Student: How does a binder grip a site where oily phenylalanine, leucine and isoleucine side chains lie among acids and bases?

Tutor: It has to cover the greasy patches while giving any charges it buries a partner. Here that surface belongs to a nucleotidyltransferase family protein from Planctomycetota. All structures and outcomes we discuss are computed, not measured, so real binding may differ.

Student: The target sequence is: MSETPLSATDVAEQLAAALDAEGYDYAFGGAISLGYWGQPRGTVDVDLTLFLAPDKPSECVRCLQQIGCDLDAAASVGSLQELGFCRVFYRGVPVDVFLPIAPFYEVARERRKKVYIGRTVVVIWDAESLAVFKMVFFRRKDLADVEQILRCQRPTLDRGWIRTQLIDMFGQRDPRVAEWGRLVAELDDEDSS

The starting helical minibinder, our first parent sequence, is: SRRRRRRRRRRWLLRLILASVVRAQMNGEADLDFDEIRTLFDRALDGDDDAFAELFDINRRYV

Modelled complex:
Amino acid sequence: MSETPLSATDVAEQLAAALDAEGYDYAFGGAISLGYWGQPRGTVDVDLTLFLAPDKPSECVRCLQQIGCDLDAAASVGSLQELGFCRVFYRGVPVDVFLPIAPFYEVARERRKKVYIGRTVVVIWDAESLAVFKMVFFRRKDLADVEQILRCQRPTLDRGWIRTQLIDMFGQRDPRVAEWGRLVAELDDEDSS
Amino acid sequence: SRRRRRRRRRRWLLRLILASVVRAQMNGEADLDFDEIRTLFDRALDGDDDAFAELFDINRRYV
């Protein structure tokens, strides 16, 4: 039997330590953040945002190489230029790396939380920013994740702030704003039963 | 200007949508014609609202 591969949380711990040692600003999103603010899922991707200039993808690739990621440099630069993200590998585990191509990334940057994963301090999105990111992507699985955040963070989640961000981005008539309202109303109905 | 601000918002949103679609394909969660997706992306960048809507719908259905 081969050795057990690293878990997504093992990868997040090791990358966080390396990023901190080199002085990079970052945040883990996706399943890593959801595991803290909601309930963990069985399938876990490693989603990492690096706060580096989106128009300098070579700096991003250099950072990823420095912290021990495996990648094809030319392909990674191309993907970062075109998509604002690239997939790299850390000890065989895929890591999706995002550059802050949208204005909301700077808002979320200032709200980030330091948390313990195991014995390691790791930077993640706050619950409200995670919910906003998931509402932006607006996939069925993202909406399911938002429902978990709403339930798990019920007493403390700033629902008004989330709604304000969505309206600011998309306008009050956008399906994302309507769906946010439906999710909140559904939770409120569950509580009043 | 307002037009440049709207084009910048459309551009970053389209890049996020495209990234989401590409990730779904990388994960084997979707079987997409990437040439068709590229064409839709280019048309949406040029202001084609039907192409934008189609990319949005693809993202919702397949990811």

What does A19L do? The binder's A19, in helix 1, touches the target's F85.

Tutor: Computed binding goes down sharply. Leucine adds contacts with target F98 and F137, but the binder's R15, L16 and F56 each lose one. The extra bulk probably keeps the helix from settling.

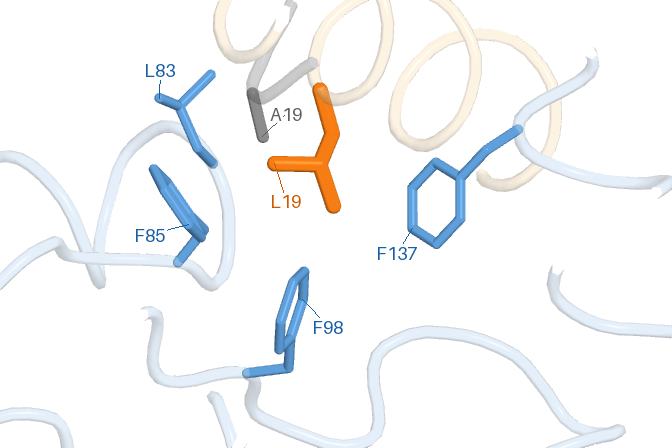
A19L is shown with the old side chain in gray, the new one in orange, and target residues L83, F85, F98 and F137 in blue. Here and below, any dashes link polar atoms that lie close in one sampled model; the text goes by what most predictions agree on, which may be fewer bonds.

Student: What about L13I with R23K? In helix 1, L13 touches target F170, while R23 forms salt bridges with target D47 and D96 and lies against F85 and F98.

Tutor: This design underperforms in silico. Isoleucine keeps F170. Lysine keeps both bridges and adds one to D45, but leaves the two rings. Arginine's broad, flat end may suit this mixed patch better, though the substitutions aren't separated.

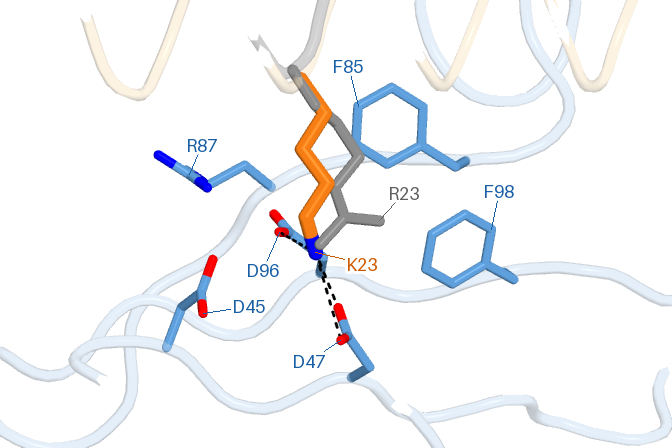
R23K is shown with target D45, D47, F85, R87, D96 and F98.

Student: And L16T with A19R? L16, also in helix 1, touches target I101 and F137, and A19 meets F85.

Tutor: The pair underperforms heavily in silico. Threonine trades I101 for V136. Arginine spreads across target L83, F85, F98 and I101 and hydrogen-bonds to Y105, while binder R15 loses a hydrogen bond, as with A19L. Crowding at 19 is plausible again, but threonine may share the blame.

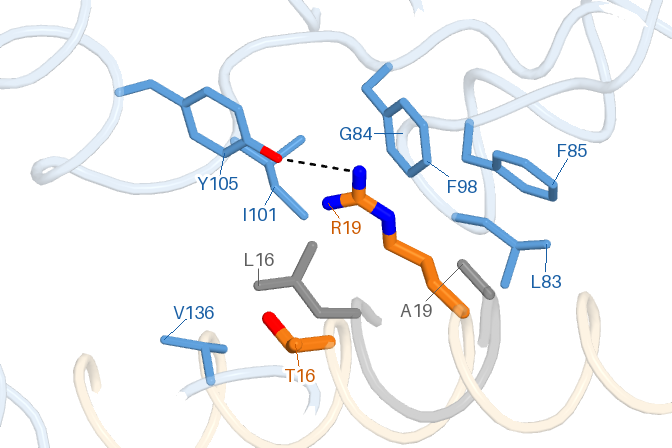
A19R and L16T are shown with target L83, F85, F98, I101, Y105 and V136.

Student: N27, further along helix 1, hydrogen-bonds to target R87. How does N27Y fare?

Tutor: Computed binding goes down a long way. Tyrosine keeps that bond and rests against R87, but binder R23 now sits near the like-charged target R139, and binder F56 leaves target F138. The ring may shift the binder, though the contacts don't explain so large a drop.

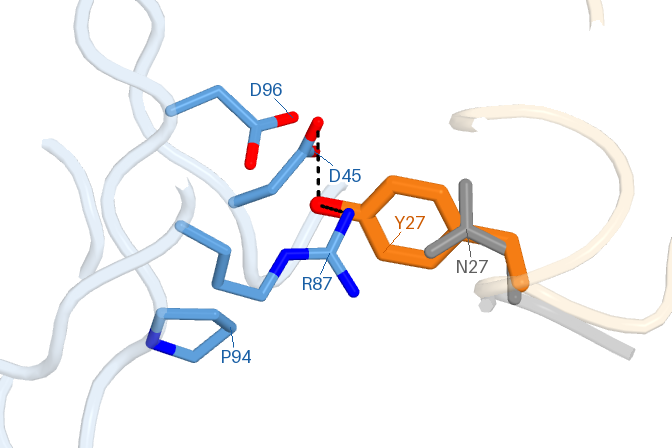
N27Y is shown with target D45, R87, P94 and D96.

Student: What of L16I, where leucine touches target I101 and F137?

Tutor: Computed binding is about unchanged. Isoleucine keeps F137 and exchanges I101 for V136, apparently an even trade between greasy neighbours. The parent sequence stays.

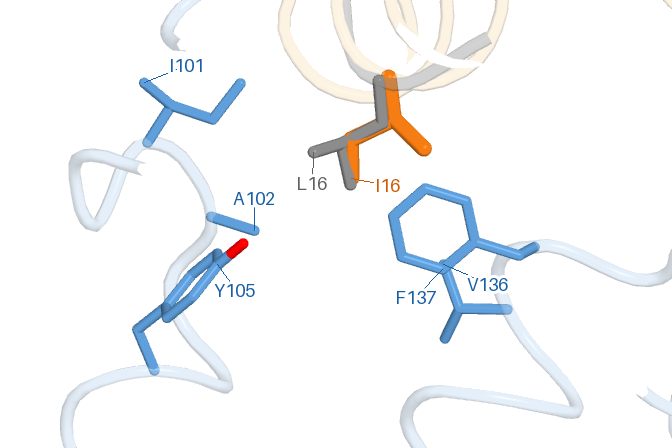
L16I is shown with target I101, V136 and F137.

Student: How about E29I with F56W? E29, in a loop, forms a salt bridge with target K141, and F56, in helix 3, touches target F138 and R176.

Tutor: Together they underperform in silico. Isoleucine finds no lasting partner, and tryptophan keeps only R176. Either the missing charge or the larger ring could be responsible.

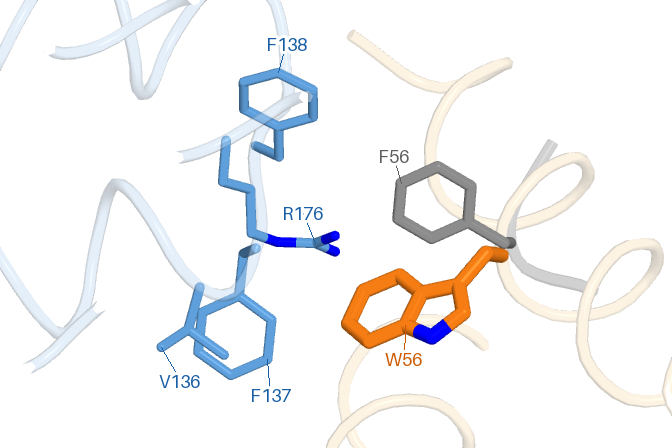
F56W is shown with target F137, F138 and R176.

Student: And A19T with E29Q, at the residues meeting target F85 and K141?

Tutor: It is roughly a tie in silico, so neither is kept. Threonine still touches F85, while glutamine only grazes K141. Position 19 seems to tolerate modest growth, and that salt bridge looks dispensable, unless the two effects cancel.

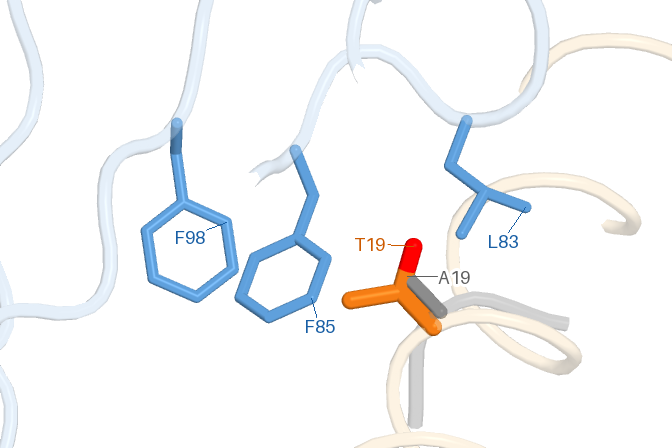
A19T is shown with target L83, F85 and F98.

Student: What happens with R15Y and F56Y? R15, in helix 1, hydrogen-bonds to the backbone of target L80, Q81 and E82 and touches I101. F56 meets F138 and R176.

Tutor: Computed binding goes down. Y15 lies against E82, L83 and I101 without those backbone bonds. Y56 leaves F138 and hydrogen-bonds to target D174 and R176. Arginine can donate to several carbonyls at once, so I suspect its loss, but neither substitution is isolated.

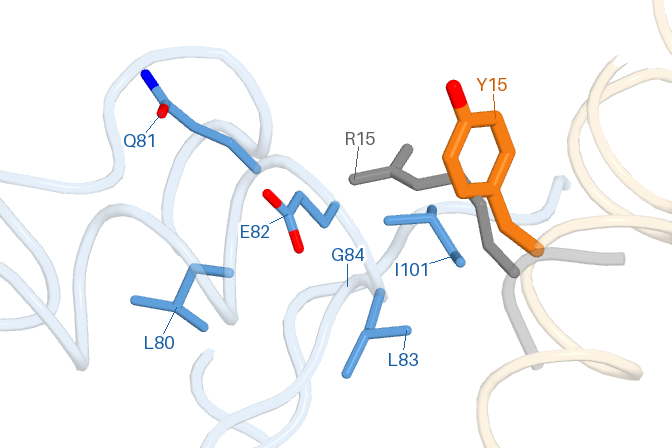
R15Y is shown with target L80, Q81, E82, L83 and I101.

Student: What about L13Q with L16I? Those leucines cover target F170, I101 and F137.

Tutor: The design draws level with the parent sequence in silico and isn't adopted. Glutamine keeps F170 and hydrogen-bonds to the backbone of target M169, while isoleucine behaves as before. Since L16I alone is neutral, position 13 apparently accepts a polar side chain.

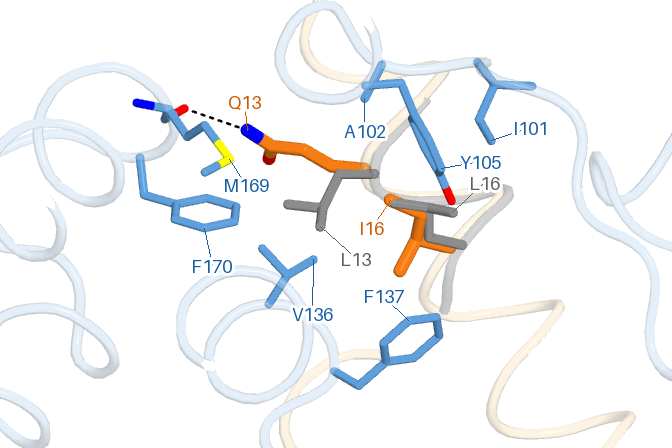
L16I and L13Q are shown with target I101, V136, F137, M169 and F170.

Student: And L16M with V21L? L16 touches target I101 and F137, while V21, in the same helix, has no regular contact with the target.

Tutor: This one outperforms in silico and becomes the parent sequence. Methionine holds I101 and F137 and also reaches V136, perhaps because it is long and flexible. L21 stays off the target but might steady the binder's helix, so the credit belongs to the pair.

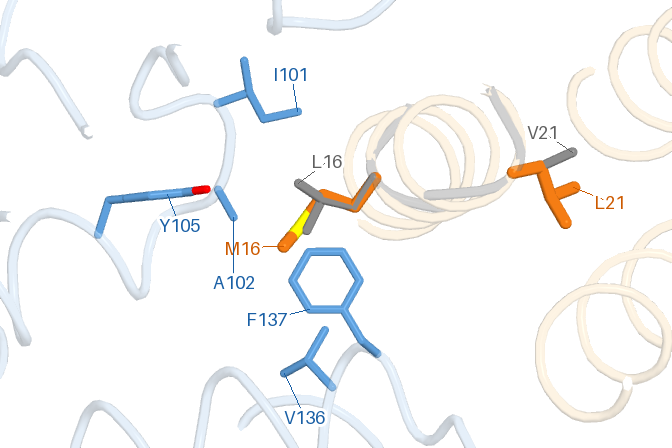
L16M and V21L are shown with target I101, V136 and F137.

Student: In this parent sequence, the terminal V63 touches target K141. What does V63I do?

Tutor: Computed binding hardly moves, and valine stays. Isoleucine rests against target R139 instead, suggesting that the chain end can settle in either place.

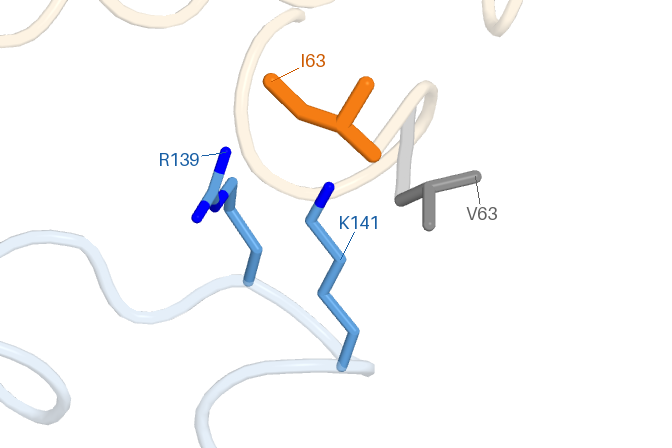
V63I is shown with target R139 and K141.

Student: L18, in helix 1, lies against target L83. How does L18D compare?

Tutor: It underperforms in silico. Aspartate still touches L83 but brings negative charge near target E82, and binder R15 loses its bond to that residue's backbone. Repulsion and a poorer greasy contact probably both contribute.

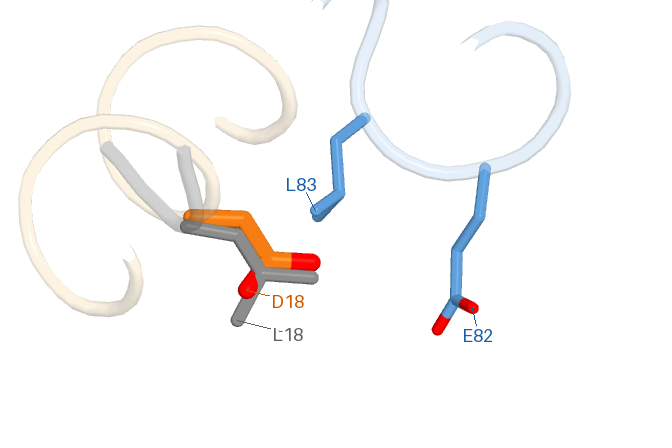
L18D is shown with target E82 and L83.

Student: And L13N with S20G? L13 touches target F170, and S20, mid-helix, touches target F137 and hydrogen-bonds to R139.

Tutor: With both, computed binding goes down. Asparagine keeps F170 and hydrogen-bonds to target R176, but glycine scarcely reaches either of serine's partners. Glycine also tends to loosen helices, making it the likelier cause, though that is unproven.

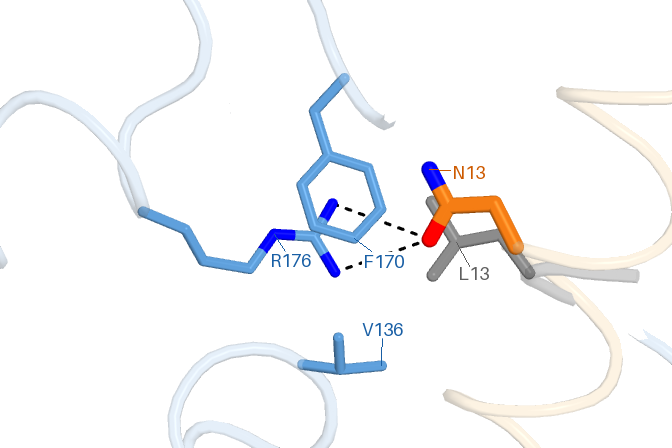
L13N is shown with target V136, F170 and R176.

Student: What about R9K with W12H, early in helix 1? R9 hydrogen-bonds to the backbone of target M169, and W12 covers target A102, P103 and F170.

Tutor: The combination underperforms in silico. Lysine bonds to the backbone of target D168 instead. Histidine keeps A102 and P103 and bonds to the I101 backbone, but loses F170. Its smaller ring may cover too little, although lysine could matter too.

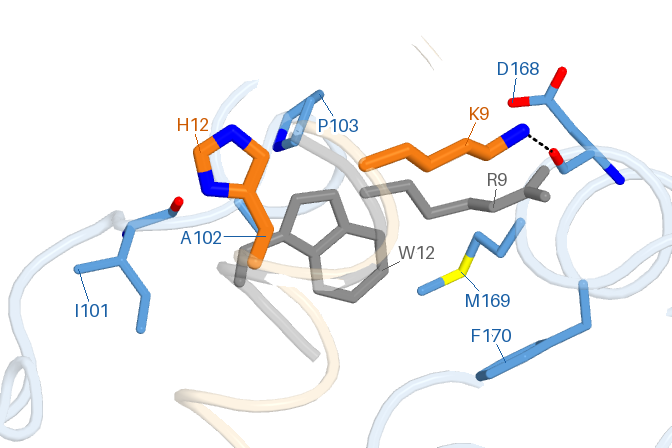
W12H and R9K are shown with target I101, A102, P103, D168, M169 and F170.

Student: And F56E, where phenylalanine touches target F138 and R176?

Tutor: Computed binding goes up, and the substitution is kept. Glutamate gives up F138 and forms a salt bridge with R176. Pairing with that charge seems worth more than a ring here, consistent with the earlier tryptophan and tyrosine designs, although each carried another substitution.

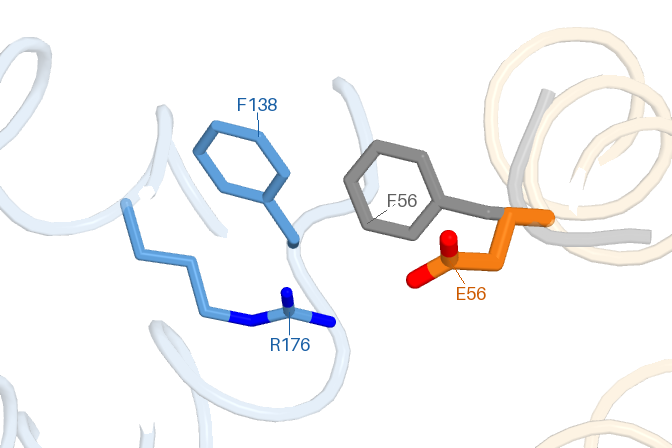
F56E is shown with target F138 and R176.

Student: Which design is best overall?

Tutor: The one carrying L16M, V21L and F56E, which outperforms the start in silico and has a confidently predicted interface: SRRRRRRRRRRWLLRMILASLVRAQMNGEADLDFDEIRTLFDRALDGDDDAFAELEDINRRYV

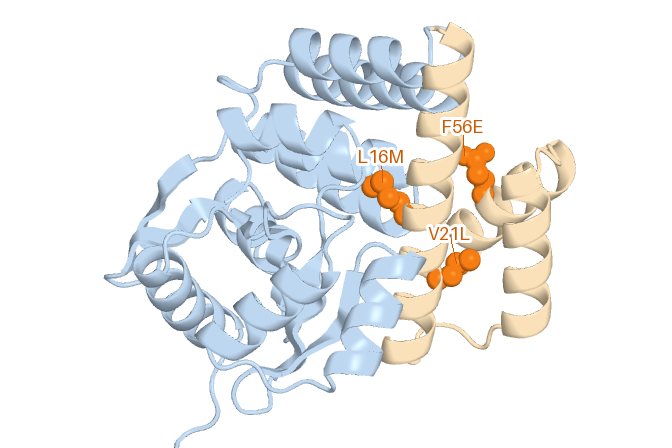
The final complex is shown with the target in pale blue, the binder in pale orange, and side chains that differ from the start as orange spheres.

Student: So what does this target want from a binder?

Tutor: The predictions favor a helix laying nonpolar side chains along the site: W12 over target A102, P103 and F170, M16 against I101, V136 and F137, and L18, V22 and M26 along L83 and F85. Position 19 does best small, as alanine or threonine.

Among the binder's polar residues, they favor R15 at the target's L80 to E82 backbone, R23 between the acids and rings, S20 at R139, N27 at R87, and a glutamate at 56 facing R176. The cases for W12, R15, M16, S20 and R23 rest on paired substitutions. Positions 13, 29 and 63 look more forgiving.

They disfavor bulk at 19, tyrosine at 27, an acid at 18 beside target E82, and probably glycine at 20, and they don't reward extra contacts that come at the expense of neighbouring ones.